# Reading a Nanobody Interface on Acyloxyacyl Hydrolase, One Mutation at a Time

Target, acyloxyacyl hydrolase from Rhodobacterales (possibly one domain of it): MKRHLISLLACGLGLPGSALADSSVIGLTRDGTNRGSGIVAEYHWTGALAEGDRFTAGWATSVLADNNHNGFVGFGVSAEYQISGQNFIEASFMPGYYKEGDVDLGGHMHFRSTLGIGTNITDSAALSFAFSHISNGGLNDRNPGMDMVMLRLTRRY

Starting binder, a nanobody: QVQLVESGGGLVQAGDSLRLSCAASGRTDFIRMTAWFRQAPGKEREFVAAIGMLGDKTYYADSVRGRFTISKDNAKNTVNLRMNSLKSEDTAIYYCAASFRFHSKNPNDESTYKYWGQGTQVTVSS

Residues are numbered sequentially along each chain as shown, not by an antibody scheme. The structures and the outcomes below all come from computation; no experiment has yet tested any of these effects.

The site on the target mixes charge with small greasy patches. Asp22, Glu51, Asp53 and Asp123 are acidic, Arg54 and Arg156 are basic, and Ile83, Ile121 and Thr122 offer less polar surface. The chain's last residue, Tyr157, also takes part. In the starting model, the binder's CDR1 lies near target Arg54 and Ser84, CDR2 runs along Asp123, and CDR3 reaches Glu51, Asp53 and Tyr157. Each variant below is built on the working design, the best found so far.

## 1. F30L

Binder Phe30, in CDR1, rests against target Arg54, Ile83 and Ser84. What happens if this aromatic ring becomes the smaller, still hydrophobic Leu?

Predicted affinity increases, and F30L enters the working design. Leu30 keeps its contact with Arg54 and Ser84 but gives up Ile83. The contacts alone don't explain the gain; perhaps a compact greasy side chain simply suits this spot better than a bulky ring.

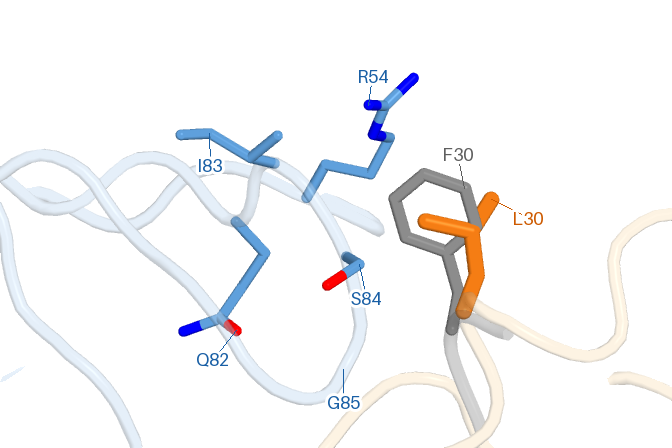
Close-up of F30L, with the old side chain in gray, the new one in orange and target residues Arg54, Ile83 and Ser84 among those in blue. In every panel, a dashed line is a polar contact in that particular model; some don't hold up in repeat predictions, and the text doesn't count them.

## 2. L54I, H103S and K105R

In CDR2, Leu54 touches target Asn120, Ile121 and Thr122, and its backbone hydrogen-bonds to Asp123. In CDR3, His103 only grazes Glu51, while Lys105 forms a salt bridge with Asp22, hydrogen-bonds to the backbone of Ala21 and contacts Tyr157. What do these three mutations do together?

Predicted affinity increases again, and all three are carried forward. Ile54 keeps the backbone bond and now leans on Asp123 instead of Ile121. Ser103 gains a side-chain hydrogen bond to the backbone of Tyr157. Arg105 loses the salt bridge but adds a backbone-to-backbone bond with Tyr157, while binder Arg101 picks up Asp22. The extra polar contacts around Tyr157 may help, though no single mutation can claim the gain.

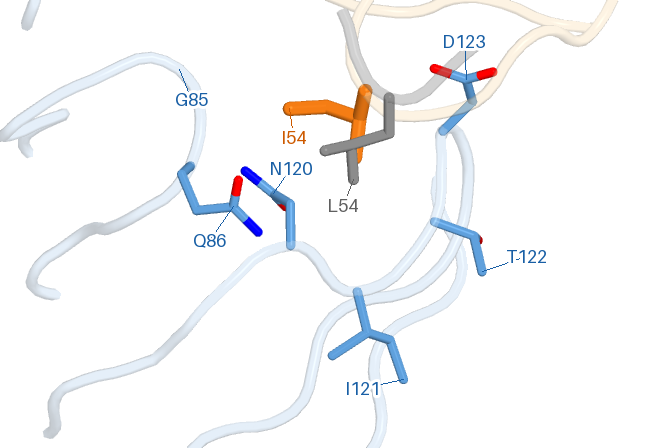
Close-up of L54I beside target residues Asn120, Ile121, Thr122 and Asp123.

## 3. L30S and F102L

Leu30 sits against target Arg54 and Ser84; Phe102, in CDR3, covers Asp123 and Ser124. Can the working design accept a small polar residue at the first position and a non-aromatic one at the second?

Predicted affinity decreases sharply, so the working design stands. Ser30 makes only slight contact with Asp53 and Arg54, whereas Leu102 still covers its old neighbors and adds Arg156. Lys114 also loses its salt bridge with Asp53. Lost hydrophobic contact at position 30 is a plausible cause, but the pair was not separated.

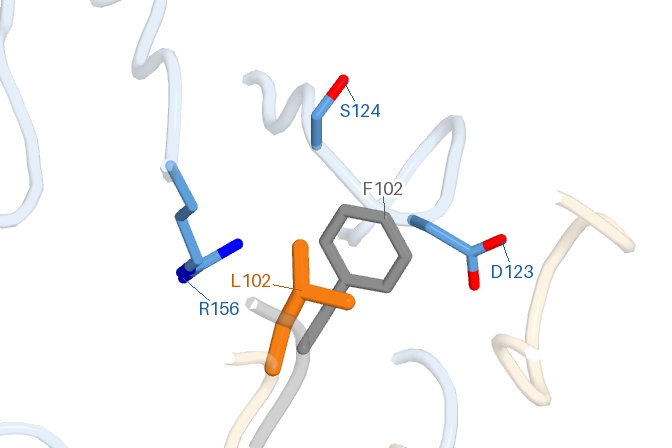
Close-up of F102L beside target residues Asp123, Ser124 and Arg156.

## 4. L30I, S103D and Y115W

Leu30 contacts target Arg54 and Ser84, Ser103 hydrogen-bonds to the backbone of Tyr157, and Tyr115 hydrogen-bonds to Asp53. Would a branched side chain, an acid and a larger ring serve as well?

They would not, by this model: predicted affinity falls by a large margin and the variant is set aside. Ile30 keeps Arg54 but not Ser84, Asp103 is left with a faint contact to Tyr157, and Trp115 lies against Asp53 without the hydrogen bond. Two lost polar bonds probably contribute, in shares that cannot be assigned.

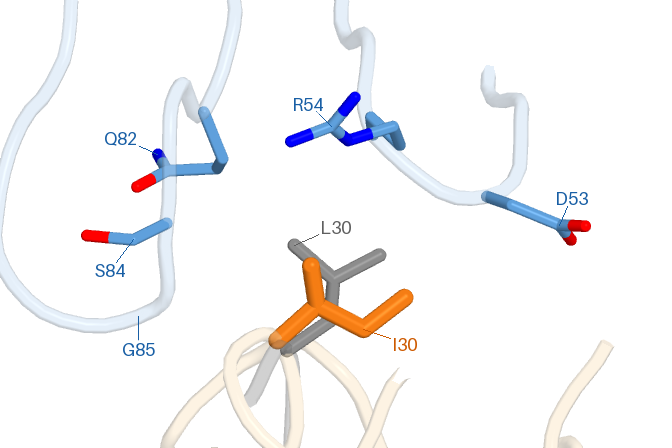
Close-up of L30I beside target residues Arg54, Ser84 and Gly85.

## 5. L30Q, D56R and R105Y

Alongside Leu30 on Arg54 and Ser84, this variant alters Asp56, whose backbone hydrogen-bonds to target Asp123, and Arg105, which bonds to the backbones of Ala21 and Tyr157. Asp56 is an acid beside an acid, so might Arg be an improvement there?

The combination costs a great deal of predicted affinity, and the working design is unchanged. Arg56 does form a salt bridge with Asp123, yet Gln30 hardly meets Arg54, and Tyr105 ends up near Gly47 and Ala48. The whole binder is modelled in a different pose, so the loss can't be pinned on one site; one well-matched charge pair evidently does not rescue the set.

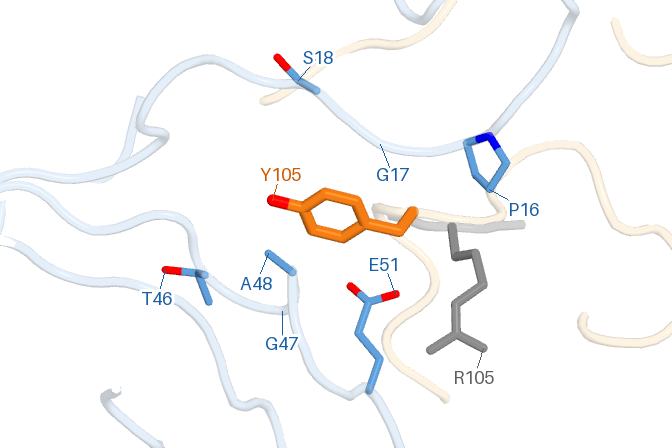
Close-up of R105Y, with the old binder laid onto the new pose, near target residues Gly47, Ala48 and Glu51.

## 6. R32E, I54V and G55S

Arg32 touches target Gly85 and Asn120 and hydrogen-bonds to the backbone of Asp123, though it also lies near the like-charged Arg156. Ile54 covers Asn120, Thr122 and Asp123, and both it and Gly55 hydrogen-bond to Asp123 through their backbones. Does reversing the charge at 32, with two small changes in CDR2, help?

Predicted affinity drops steeply, and none of the three is kept. The model no longer places the binder with confidence, so there are no new contacts to interpret. An acid at 32 would sit near Asp123, which may be unfavorable, but that remains a guess.

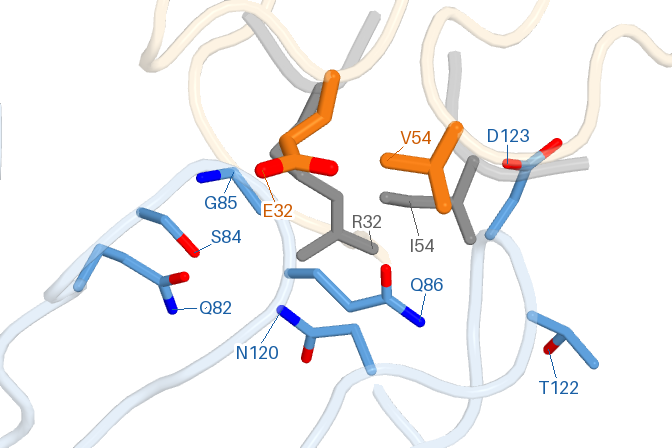
Close-up of R32E and I54V beside target residues Asn120, Thr122 and Asp123.

## 7. D29H, R101Y and S103G

Asp29 shares a backbone-to-backbone hydrogen bond with target Gly85. Arg101 forms salt bridges with Asp22 and Glu51 and also bonds to the backbone of Thr46, while Ser103 bonds to the backbone of Tyr157. What if His, Tyr and Gly take their places?

Once more the predicted affinity is much lower, and the working design holds. No reliable placement emerges, so the new contacts are unknown. Tyr cannot supply the positive charge that Arg101 offers two acids, and Gly has no side chain to bond with; either could matter.

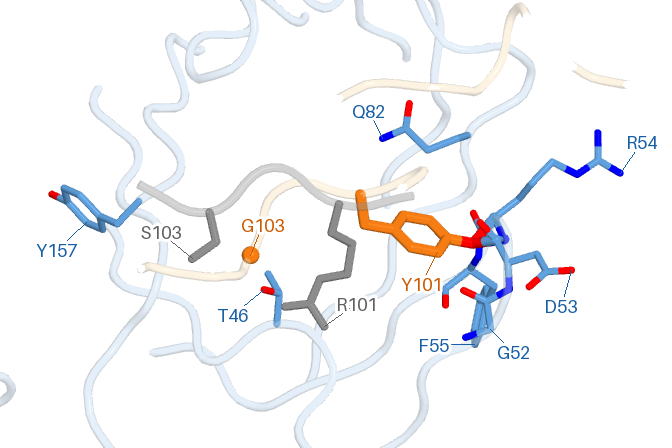
Close-up of R101Y and S103G beside target residues Thr46, Asp53 and Tyr157.

## 8. L30Y

Here Leu30, set against target Arg54 and Ser84, changes alone. Does an aromatic residue with a hydroxyl group improve on it?

Predicted affinity decreases, and Leu30 stays. This is surprising on paper: Tyr30 hydrogen-bonds to Arg54 and to the backbone of Ile83, and it also covers Gln82, Ile83 and Ser84. Arg101 loses its bond to the backbone of Thr46, but the contacts don't really account for the result. More contacts need not mean a better score.

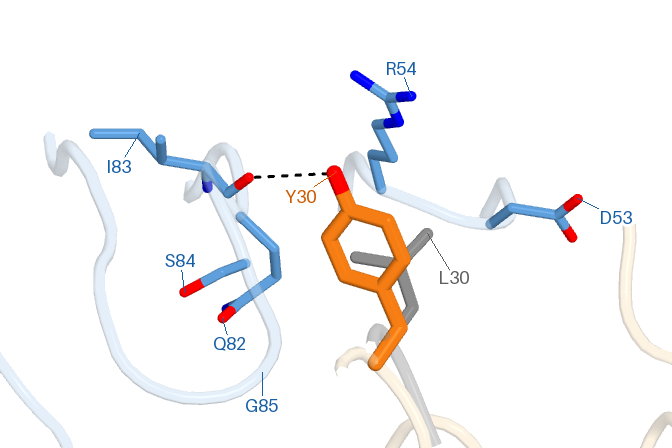
Close-up of L30Y beside target residues Arg54, Gln82, Ile83 and Ser84.

## 9. L30S, R32Q and F102Y

Leu30 meets target Arg54 and Ser84, Arg32 reaches Gly85, Asn120 and the backbone of Asp123, and Phe102 covers Asp123 and Ser124. Can polar, uncharged side chains replace the first two while Tyr replaces the third?

The variant is predicted to bind less well and is dropped. Ser30 and Gln32 keep only weak contacts, whereas Tyr102 covers the same two residues as Phe. The weakened CDR1 is the likelier source of the loss, though the mutations were not tried apart.

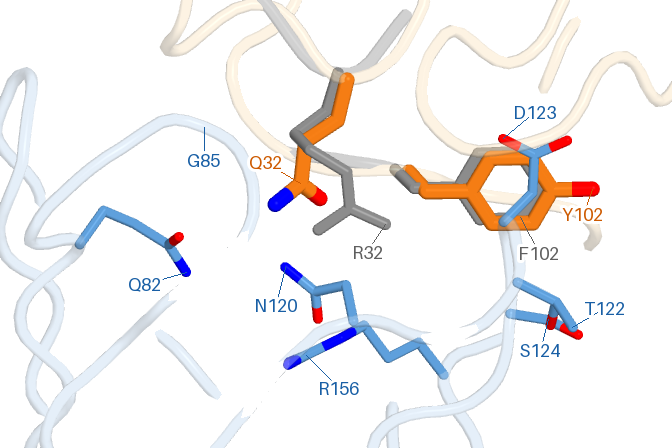
Close-up of R32Q and F102Y beside target residues Asn120, Asp123 and Ser124.

## 10. F100Y

Phe100, in CDR3, lies against target Asp53. Does adding a hydroxyl group to the ring matter?

Predicted affinity is essentially unchanged, and the working design keeps Phe. Tyr100 rests on Asp53 just as before and gains no hydrogen bond, which fits the flat result.

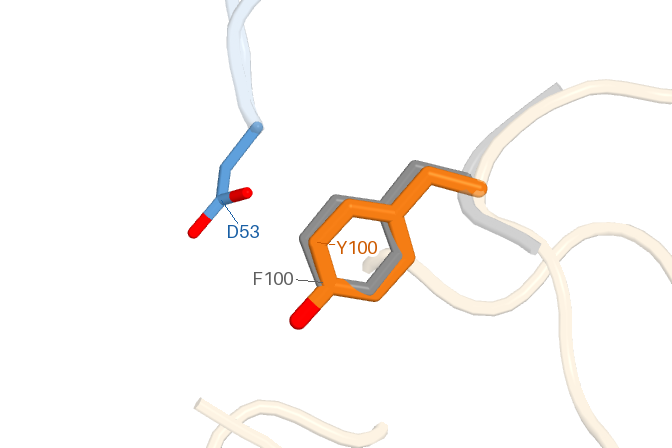
Close-up of F100Y beside target residue Asp53.

## 11. K114T

Lys114 forms a salt bridge with target Asp53. How much is lost when a short, uncharged Thr replaces it?

Almost nothing: predicted affinity holds level, and the mutation is not adopted. Thr114 makes no steady contact, and Arg101 loses its touch on Thr46. The salt bridge seems to add little here, perhaps because Tyr115 still hydrogen-bonds to Asp53.

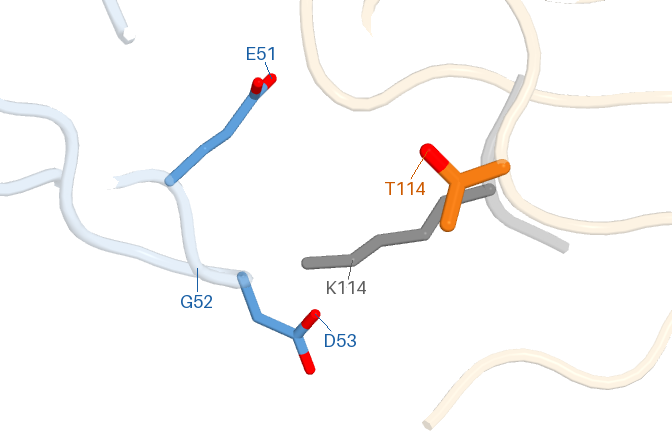
Close-up of K114T beside target residues Glu51, Gly52 and Asp53.

## 12. S104R

Ser104 hydrogen-bonds to the backbone of target Tyr157 through both its backbone and its side chain. Would a long, positive Arg hold on better?

Predicted affinity decreases, so Ser104 remains. Arg104 lies against Tyr157 but comes close to target Arg155, and Arg101 loses its salt bridge with Asp22. Repulsion between like charges, together with the lost bonds, is a reasonable explanation.

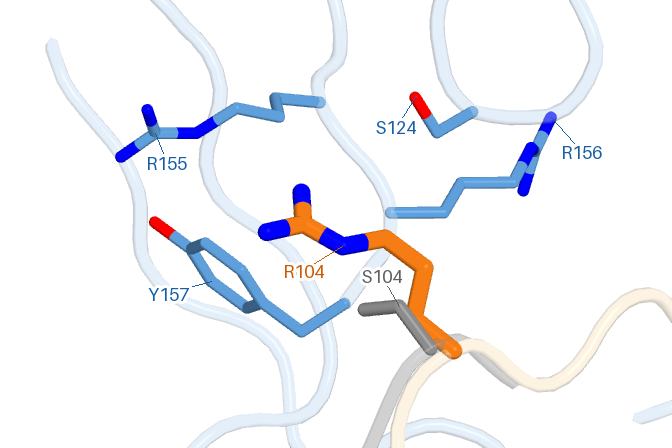
Close-up of S104R beside target residues Arg155, Arg156 and Tyr157.

## 13. R101Q and F102L

Arg101 pairs with target Asp22 and Glu51 and bonds to the backbone of Thr46; Phe102 covers Asp123 and Ser124. What follows when the charge and the ring are both removed?

The prediction is lower affinity, and both original residues are retained. Gln101 only brushes Glu51, and Leu102 has weak contacts with Asn120, Asp123 and Arg156. Losing the charge that faces two acids probably hurts, but F102L may share the blame.

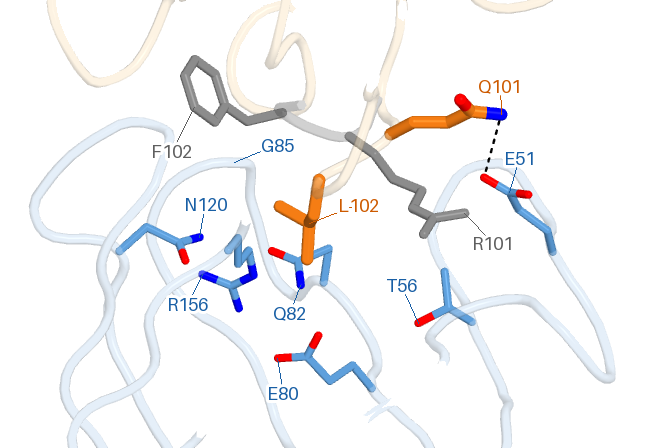
Close-up of R101Q and F102L beside target residues Glu51, Asn120 and Arg156.

## 14. R101F, R105S and Y115N

Arg101 again gives up its place between Asp22 and Glu51. Arg105, bonded to the backbones of target Ala21 and Tyr157, is shortened to Ser, and Tyr115, bonded to Asp53, becomes Asn. Can a greasy ring at 101 make up for the rest?

Predicted affinity decreases heavily, leaving the working design as it was. Phe101 does find Asp53, Arg54, Thr56 and Gln82, but Ser105 scarcely reaches Tyr157 and Asn115 has no lasting contact. The lost charge and hydrogen bonds likely outweigh the new surface contact.

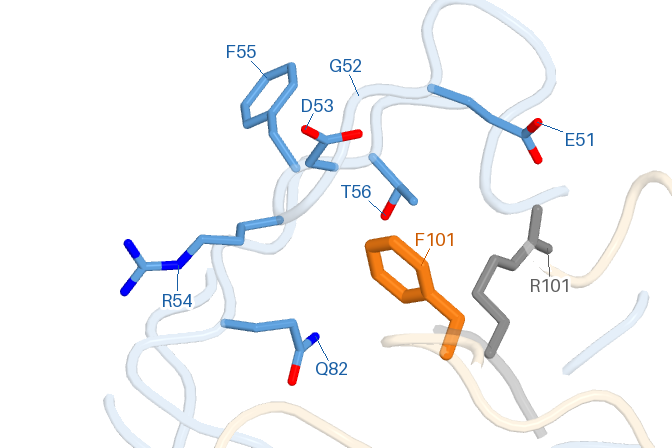
Close-up of R101F beside target residues Asp53, Arg54, Thr56 and Gln82.

## 15. K57T and N106Y

Lys57, in CDR2, contacts target Asp123 and hydrogen-bonds to it through its backbone. Asn106, in CDR3, has no steady contact with the target. What do Thr and Tyr bring?

Predicted affinity increases, and both mutations join the working design. Thr57 keeps the backbone bond and adds a side-chain hydrogen bond to Asp123, a plausible source of the gain. Tyr106 still does not touch the target, so any contribution from it would have to be indirect.

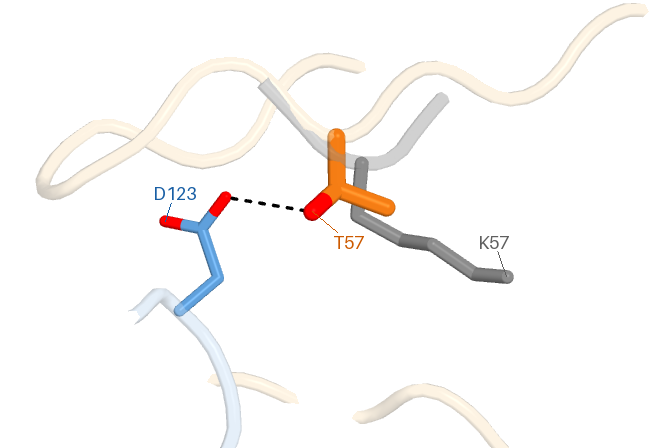
Close-up of K57T beside target residue Asp123.

## 16. R32S and Y106M

Arg32 contacts target Gly85 and Asn120 and bonds to the backbone of Asp123, while the new Tyr106 touches nothing on the target. Does the design tolerate a short Ser and a flexible Met?

Predicted affinity decreases, and the variant goes no further. Ser32 has only a trace of contact with Asp123, and Met106 has none with the target. Ser is probably too short to replace Arg32's contacts, although a role for Tyr106 is not excluded.

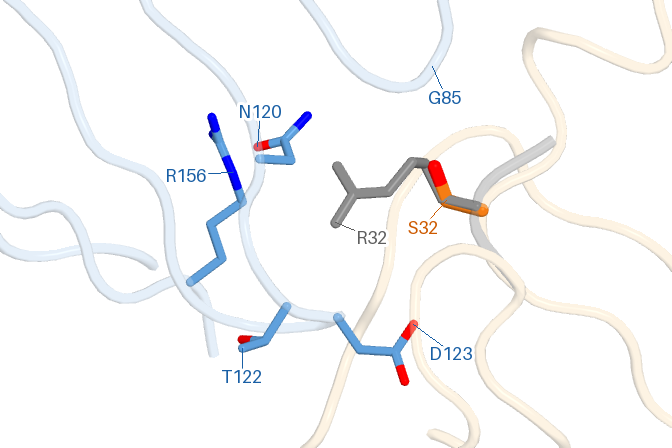
Close-up of R32S beside target residues Gly85, Asn120 and Asp123.

## 17. F102D, Y106H and K114R

Phe102 covers target Asp123 and Ser124, Tyr106 makes no target contact, and Lys114 pairs with Asp53. What if they become an acid, an imidazole and a different base?

Predicted affinity decreases, and the working design is kept. Arg114 preserves the salt bridge and His106 remains clear of the target, but Asp102 has only loose contact with Asp123, Ser124 and Arg156. Placing an acid near acidic Asp123 is a likely problem; Arg101 and Ser103 also lose bonds.

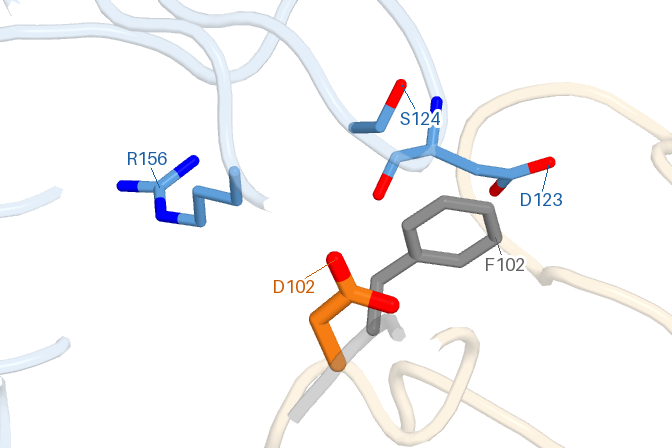
Close-up of F102D beside target residues Asp123, Ser124 and Arg156.

## The design that remains

The overall best is the variant from section 15, carrying F30L, L54I, K57T, H103S, K105R and N106Y. Its predicted affinity is far higher than that of the starting design.

Final binder: QVQLVESGGGLVQAGDSLRLSCAASGRTDLIRMTAWFRQAPGKEREFVAAIGMIGDTTYYADSVRGRFTISKDNAKNTVNLRMNSLKSEDTAIYYCAASFRFSSRYPNDESTYKYWGQGTQVTVSS

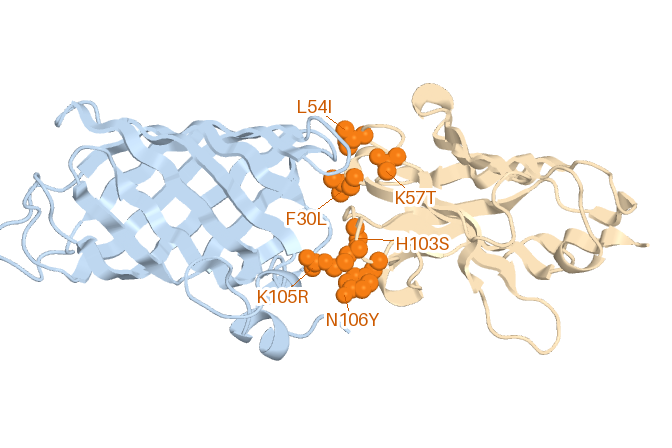
The whole final complex, with the target in pale blue, the binder in pale orange and the side chains that differ from the start as orange spheres.

## What this target wants from a binder

The predictions favor a compact hydrophobic residue at position 30, against target Arg54 and Ser84. Leu beats Phe and Tyr when each is compared alone; Ser, Ile and Gln appear only in losing combinations.

They also favor Arg at 101, facing Asp22 and Glu51, and Arg at 32, near Asn120 and Asp123. Every replacement tried at either position loses, though always in company. An aromatic residue at 102 looks sensible over Asp123 and Ser124: Asp and Leu fall in losing sets, and Tyr keeps the contacts without being tested alone.

Along Asp123, CDR2 relies largely on backbone hydrogen bonds, with Ile54 and Thr57 both arriving in improved combinations. Near Tyr157, small Ser residues at 103 and 104 and Arg at 105 fit the model well. Tyr115 seems worth keeping for its bond to Asp53, while positions 100 and 114 tolerate the single changes tried.

What to avoid is added positive charge at 104, near Arg155, and probably acids facing Asp123. Counting contacts is also a poor guide, as L30Y shows.